Researcher: A lone tryptophan lies among the many arginines of this site, on a bacterial protein with an IS116/IS110/IS902 transposase C-terminal domain.

The target sequence is: MPFEDKVIRLCTIPGVDRVTAWGLLAEIGLNMDQFPSSAHLASWACLCPGSFESAGKRLSGKMRKGNVSLRRCLSQAAWAISMMKNNYLSALYRRIAARRGAKRAVMAVAHALLVIAYHMLKRKEDYRELGADHFDRIDVNRIRRSLVNRLERLGHKVTLEPLAQTA

The starting minibinder, 83 residues long, is: DDFDDFDDDDIDEFFDDEDEDLKELIEAIELLADIPMAPRPGDPDFDPEMLEEYRRAYKRLWRFLGDDDFDDDWFDDFFGDDQ

Predicted structure:
Amino acid sequence: MPFEDKVIRLCTIPGVDRVTAWGLLAEIGLNMDQFPSSAHLASWACLCPGSFESAGKRLSGKMRKGNVSLRRCLSQAAWAISMMKNNYLSALYRRIAARRGAKRAVMAVAHALLVIAYHMLKRKEDYRELGADHFDRIDVNRIRRSLVNRLERLGHKVTLEPLAQTA
Amino acid sequence: DDFDDFDDDDIDEFFDDEDEDLKELIEAIELLADIPMAPRPGDPDFDPEMLEEYRRAYKRLWRFLGDDDFDDDWFDDFFGDDQ
Repeated sequence: MPFEDKVIRLCTIPGVDRVTAWGLLAEIGLNMDQFPSSAHLASWACLCPGSFESAGKRLSGKMRKGNVSLRRCLSQAAWAISMMKNNYLSALYRRIAARRGAKRAVMAVAHALLVIAYHMLKRKEDYRELGADHFDRIDVNRIRRSLVNRLERLGHKVTLEPLAQTA
Repeated sequence: DDFDDFDDDDIDEFFDDEDEDLKELIEAIELLADIPMAPRPGDPDFDPEMLEEYRRAYKRLWRFLGDDDFDDDWFDDFFGDDQ
């Protein structure tokens, strides 16, 4: 089975089931070497606005059936991710959607899925989950530092201890 | 557009659109999408110059989303080194 190991690998991505993984591989093939970068793959798949320059032809407003099928697979996976709450990609969706709207967020996640899949297949690695709190941790550190700075400007020496930090 | 009405034709229309905001978002996401797969210090494929590219990608996304205060200290801690 030439696809089975790759299907299993792709299914480690949240929101990607076997049907989605088969759909991705059926469209992009087994050989990531034909795409020098993830940006070339994304352009070939027409997941980059205003740039459909693969095989020397621009397909503005109309796509080859293979690219359409790939975009549908990725969009359906991105949609599934948009309803999840416990992973990095769903956190990415929510941060973008809150600021720029759900449609742009789904498209950004669909693009991210293709980039991640490219690197997983090229490096032969399973997906590594960063956690749903990834962006919140960045925000929390900024807020914490701001509050500490304000207290120090008021003349206090500040020491912080985490409430419960054992894993 | 309403999220409930979102379908494959809407997606195709957006990718054919010359939406400058979407283009900027996709460019900022390109490297951020790789963060889950990014090598860390000590990994065989680790490249210190790519850390600065990832830092710039976070800052680009923060600026695009209107989040002006990207925390460089968080970034340095998350990737494990100031070197």

Modeller: Every structure and binding effect here is computed, not measured. Edited residues are the binder's, and the partners they touch are the target's.

Researcher: Take Asp12 to Ser, Met37 to Ala and Leu61 to Lys. Asp12 pairs with Arg71, Met37 rests against His119, Met120, Glu125 and Tyr127, and Leu61 grazes Leu92. Is this variant a poorer binder than the start?

Modeller: Yes, a far poorer one is predicted, with no reliable pose. Losing a salt bridge and most of methionine's packing surface could both hurt.

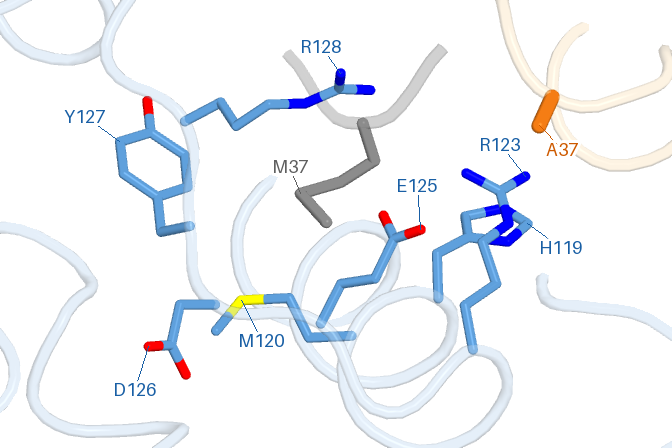
Met37 to Ala, overlaid on the earlier pose near His119, Met120 and Tyr127, with the old side chain gray, the new orange and the target's residues blue. In every panel, a dashed line is a polar contact in that particular model; the discussion ignores those that don't recur across predictions.

Researcher: Is complex formation favoured by Phe6 to Tyr with Met37 to Arg? Phe6 touches Lys103 and Val106, and Met37 sits as before.

Modeller: It is predicted to be strongly disfavoured, and the binder cannot be placed confidently. Arginine may be unwelcome near the target's Arg123 and Arg128, though the tyrosine could contribute.

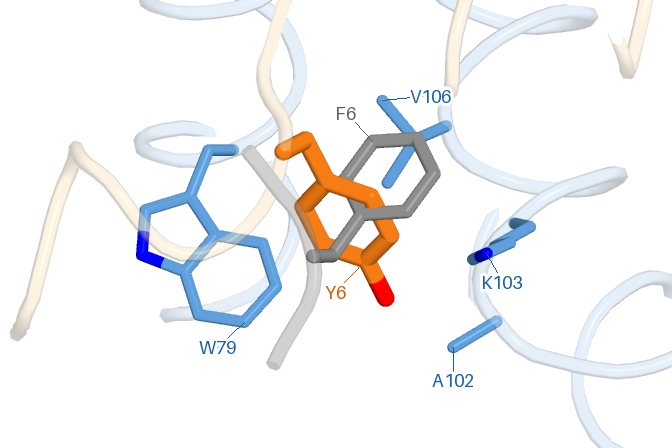
Phe6 to Tyr, with the target's Trp79, Lys103 and Val106.

Researcher: Do Glu30 to Met, Pro36 to Gln and Leu65 to Ile favour binding? In the binder's second helix, Glu30 hydrogen-bonds to Ser38 and His111, and Pro36 touches Tyr88, Tyr127 and Leu130. Leu65, in the third, meets Arg95 and Arg99.

Modeller: They favour it in the prediction, and this becomes the current lead. Met30 lies against Ala42, His111 and Val115, Gln36 hydrogen-bonds to Tyr127 and the Arg128 backbone, and Ile65 reaches Phe135. Greasy contacts and glutamine's polar amide could each help.

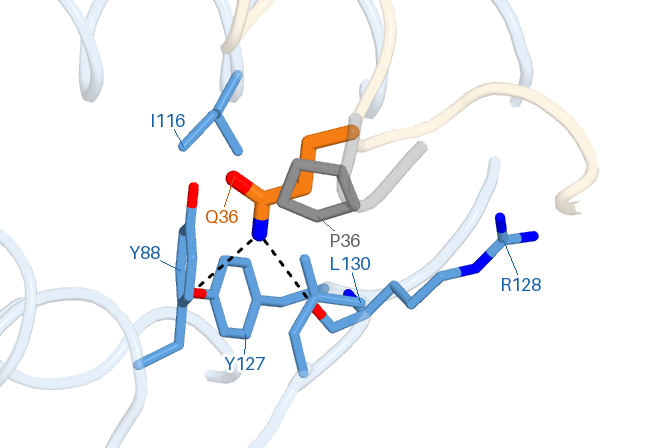
Pro36 to Gln, with the target's Tyr88, Tyr127 and Arg128.

Researcher: Next come Ala38 to Pro, Phe64 to Lys and Ile65 to Phe. Ala38's backbone bonds to Arg128, Phe64 leans on Arg100, and Ile65 on Arg95 and Phe135. Is this a poorer binder than the current lead?

Modeller: Much poorer, by prediction, and no dependable pose emerges. Proline lacks a backbone hydrogen to donate, lysine may repel Arg100, and phenylalanine may be too bulky.

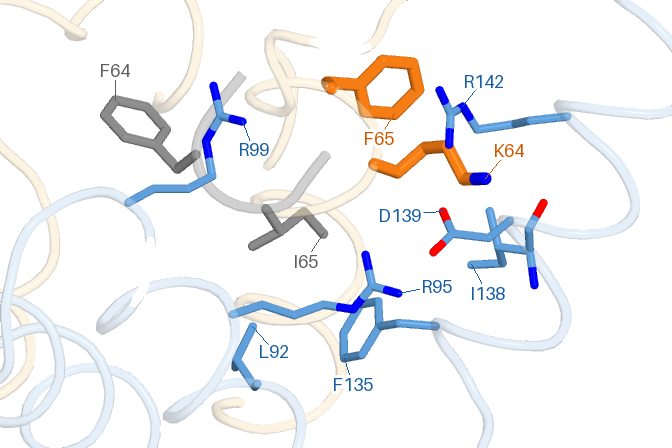
Ile65 to Phe and Phe64 to Lys, overlaid on the earlier pose near Arg95, Arg99 and Phe135.

Researcher: What about Leu25 to Gln, Ile65 to Glu and Phe78 to His? Leu25 touches Ile96, Arg104 and Ala108, Ile65 is as before, and Phe78 meets Arg137, Ile138 and Asn141. Is the complex favoured?

Modeller: The calculation heavily disfavours it and leaves the pose uncertain. Three hydrophobic side chains turn polar, which probably makes their burial costly.

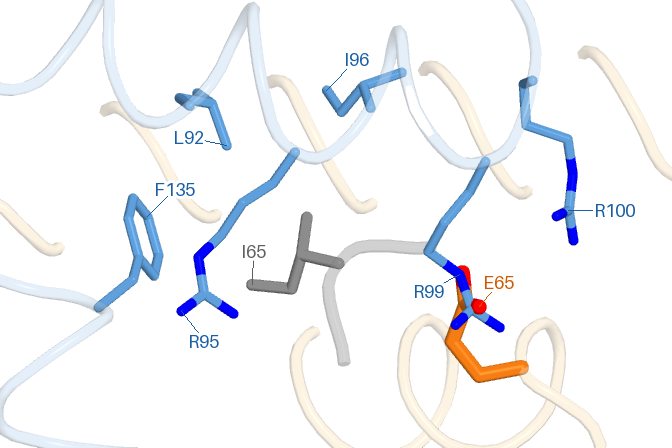
Ile65 to Glu, overlaid on the earlier pose near Arg95, Ile96 and Phe135.

Researcher: Does Asp1 to Gln with Ile26 to Phe favour binding? Asp1 has no lasting partner, while Ile26 contacts Met107, Ala108 and His111.

Modeller: The pair is predicted to favour it, and both edits join the current lead. Phe26 keeps those partners and adds Pro49 and a backbone hydrogen bond to His111. Gln1 remains free, so fuller packing by the ring is plausible, though not tested alone.

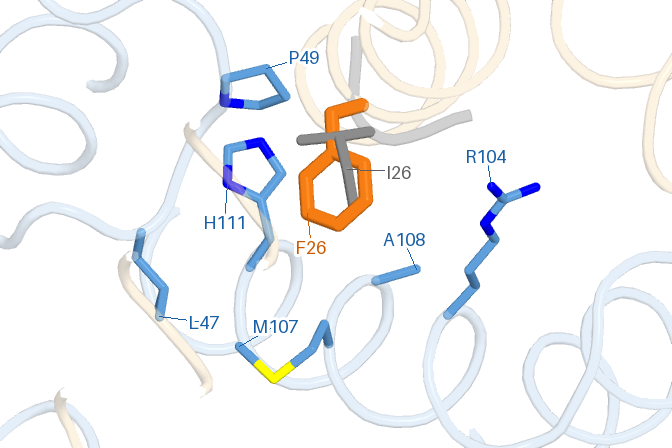
Ile26 to Phe, with the target's Pro49, Met107 and His111.

Researcher: Consider Phe6 to Asp, Met30 to Phe and Phe64 to Tyr. Phe6 touches Lys103, Met30 touches Ala39, His111 and Val115, and Phe64 touches Arg100. Is this a poorer binder?

Modeller: Yes, it is modelled as poorer. Asp6 finds no stable partner, Phe30 gains Ser38 and Ala42 but leaves His111, and Tyr64 keeps Arg100. Flexible methionine may fit beside His111 better than a rigid ring.

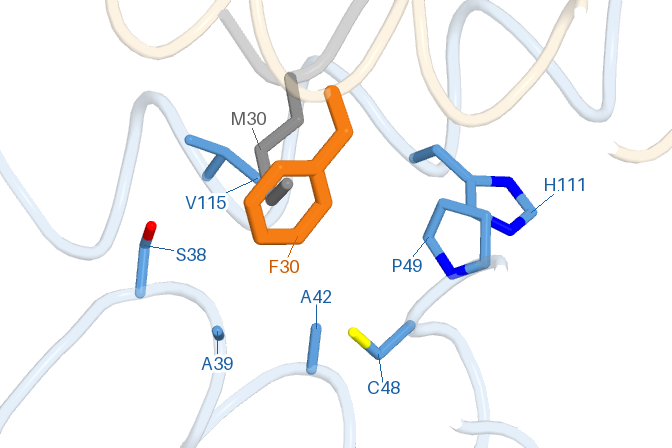
Met30 to Phe, with the target's Ser38, Ala42, His111 and Val115.

Researcher: Is complex formation favoured by Phe14 to Leu, Leu22 to Phe and Phe26 back to Ile? Phe14 contacts Lys103, Arg104 and Met107, Leu22 contacts Pro49 and Arg104, and Phe26 spans Pro49, Met107, Ala108 and His111.

Modeller: Favoured, the prediction says, making this the current lead. Leu14 releases Arg104, Phe22 covers Arg104 and Met107, and Ile26 retains Pro49, Ala108 and His111. The binder's Phe3 also gains Arg72, Ser75 and Gln76. This patch may suit one well-placed ring flanked by smaller hydrophobic residues.

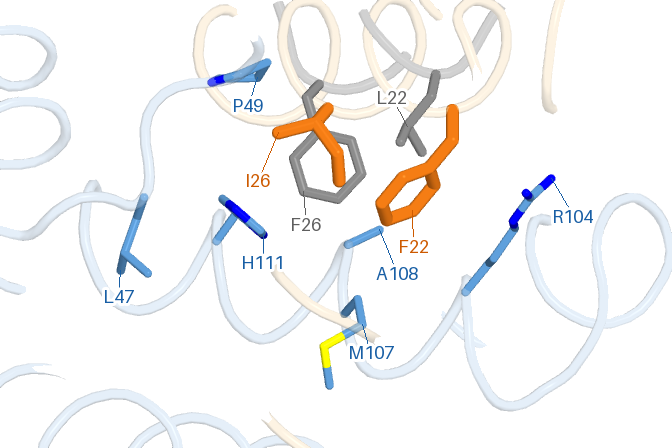
Phe26 to Ile and Leu22 to Phe, with the target's Pro49, Arg104, Met107 and His111.

Researcher: Do Trp62 to Leu, Ile65 to Leu and Trp74 to Phe favour binding? Trp62 covers Phe135, Ile138 and Asp139, Ile65 touches Arg95 and Phe135, and Trp74 covers His134, Arg137 and Ile138.

Modeller: They are expected to disfavour it. Leu62 loses steady contact, Leu65 trades Phe135 for Ile96, and Phe74 misses Arg137. Smaller side chains probably cover this target helix less well than tryptophans.

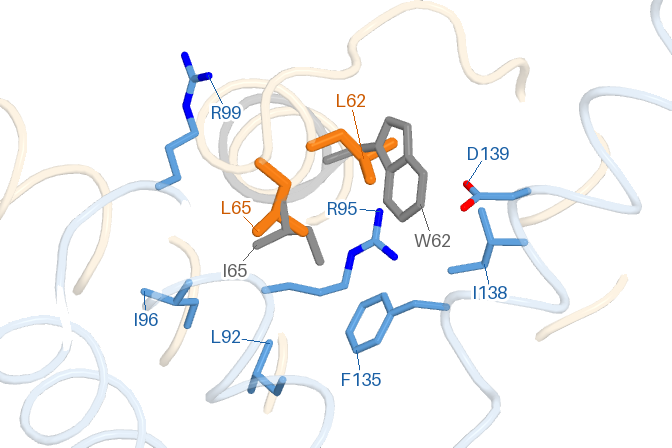
Ile65 to Leu and Trp62 to Leu, with the target's Arg95, Ile96, Phe135 and Ile138.

Researcher: Now Ile29 to Phe, Asp71 to His and Trp74 to Lys. Ile29 nestles among Leu92, Ile96, Ala108 and Ala112, Asp71 pairs with Arg145, and Trp74 is as before. A poorer binder?

Modeller: Poorer, as computed. Phe29 loses Ala112, His71 has no regular partner, and Lys74 keeps only Ile138. The lost charge pair and thinner packing could share the blame.

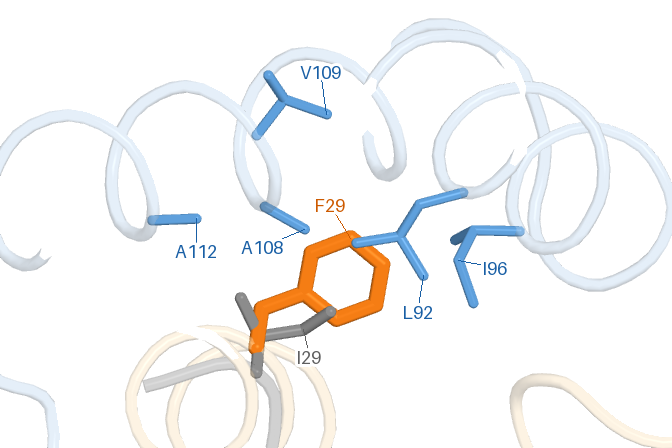
Ile29 to Phe, with the target's Leu92, Ile96, Ala108 and Ala112.

Researcher: Is the complex favoured by Ile65 to Leu, Asp67 to Arg and Phe70 to Ile? Ile65 meets Arg95 and Phe135. In the following loop, Asp67 pairs with Arg99 but lies near the like-charged Asp139, and Phe70 touches Ile138.

Modeller: It is sharply disfavoured in the model. Arg67 pairs with Asp139 but gives up Arg99 and approaches Arg142, apparently swapping one repulsion for another. Leu65 again misses Phe135, and Ile70 loses its hold.

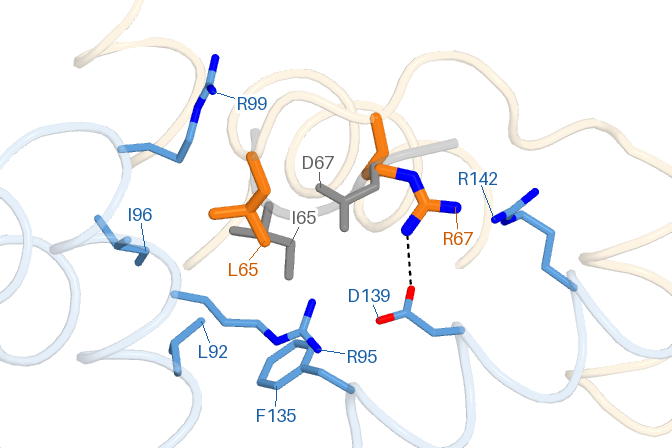
Ile65 to Leu and Asp67 to Arg, with the target's Arg99, Phe135, Asp139 and Arg142.

Researcher: Does Asp8 to Tyr with Met37 to Trp favour binding? Asp8 touches Val68 and pairs with Arg72, while Met37 now contacts Ile116, His119 and Arg128.

Modeller: A large loss is predicted. Tyr8 only brushes Arg72, and Trp37 gains Arg123 but loses Ile116. The missing salt bridge may matter, as may methionine's slender shape.

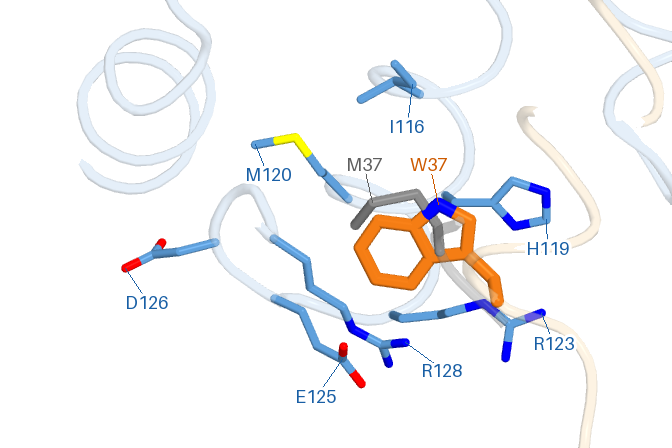
Met37 to Trp, with the target's Ile116, His119, Arg123 and Arg128.

Researcher: Take Asp17 to Lys, Trp62 to Tyr and Asp67 to Met. The aspartates pair with Arg104 and Arg99 respectively, and Trp62 covers Phe135, Ile138 and Asp139. Is the variant a poorer binder?

Modeller: It is predicted to be far poorer. Lys17 has no stable contact, and Tyr62 retains only Ile138. Met67 reaches Phe135 and Ile138, but that seems not to repay the lost salt bridges and tryptophan surface.

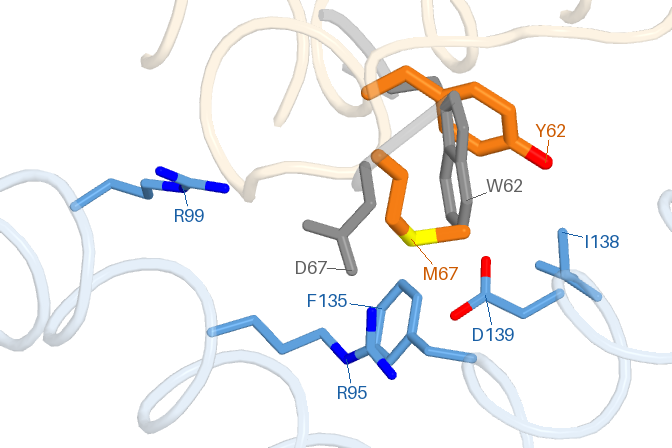
Asp67 to Met and Trp62 to Tyr, with the target's Arg99, Phe135 and Ile138.

Researcher: Is complex formation favoured by Leu32 to Val, Arg40 to Glu and Trp62 to Leu? Leu32 skims Tyr88, Arg40 lies against the like-charged Arg128, and Trp62 is as before.

Modeller: It is computed to be disfavoured. Val32 still skims Tyr88 and Glu40 makes a salt bridge with Arg128, but Leu62 holds only Ile138. Losing the large ring probably outweighs the better charge match.

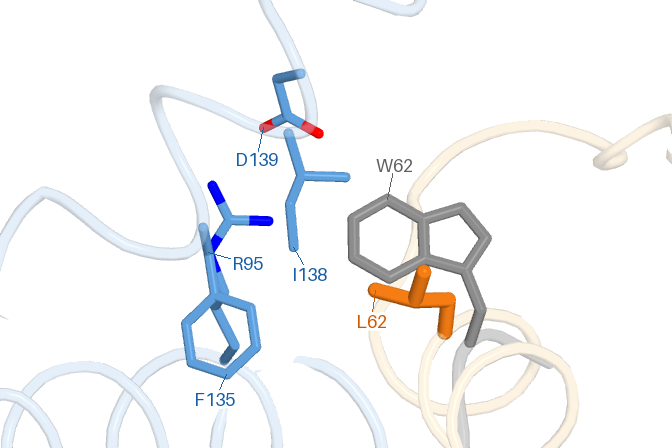
Trp62 to Leu, with the target's Phe135, Ile138 and Asp139.

Researcher: Do Phe15 to Tyr, Phe64 to Leu and Asp67 to His favour binding? Phe15, in the first helix, contacts Leu47, Arg71, Met107, Ala110 and His111. Phe64 rests on Arg100, and Asp67 pairs with Arg99.

Modeller: The prediction disfavours them. Tyr15 keeps only Leu47 and His111, Leu64 holds Arg100 just through its backbone, and His67 loses the salt bridge. Tyrosine's hydroxyl may suit that largely greasy pocket poorly, though no edit is isolated.

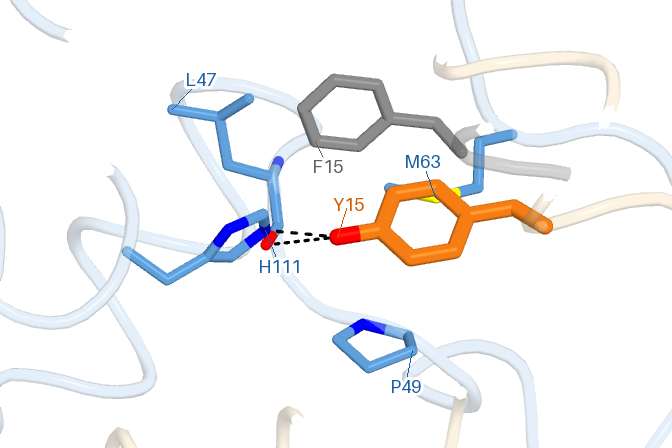
Phe15 to Tyr, with the old binder overlaid on the new pose near Leu47, Pro49 and His111.

Researcher: Which design is best overall?

Modeller: The current lead, predicted to bind far better than the start, with a confidently modelled interface. It carries Gln1, Leu14, Phe22, Met30, Gln36 and Ile65.

Its sequence is: QDFDDFDDDDIDELFDDEDEDFKELIEAIMLLADIQMAPRPGDPDFDPEMLEEYRRAYKRLWRFIGDDDFDDDWFDDFFGDDQ

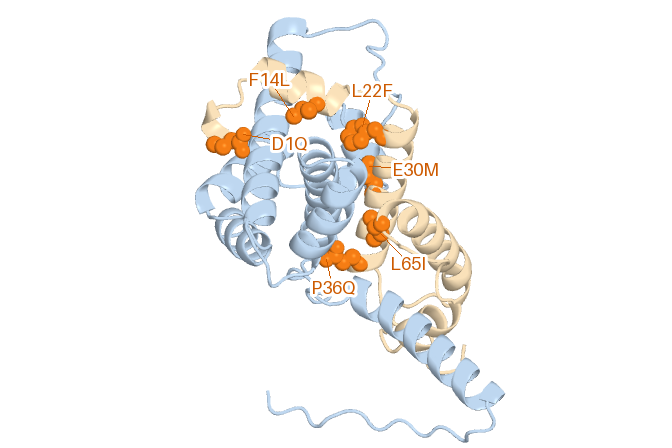
The final complex, with the target pale blue, the binder pale orange and side chains changed from the start as orange spheres.

Researcher: What does this target want from a binder?

Modeller: Edits came in groups, so individual roles are inferred. The predictions favour a hydrophobic core: the binder's Phe15, Phe22, Ile26, Ile29 and Met30 along the target's Met107, His111 and neighbours. They favour Gln36 bonding to Tyr127 and Arg128, Met37 beside His119, Ile65 against Phe135, and tryptophans at binder positions 62 and 74 over Ile138. Around these, the binder's aspartates at 8, 12, 17, 67 and 71 pair with target arginines. The predictions argue against removing those acids, shrinking the tryptophans, replacing Met37 or making the hydrophobic contacts polar.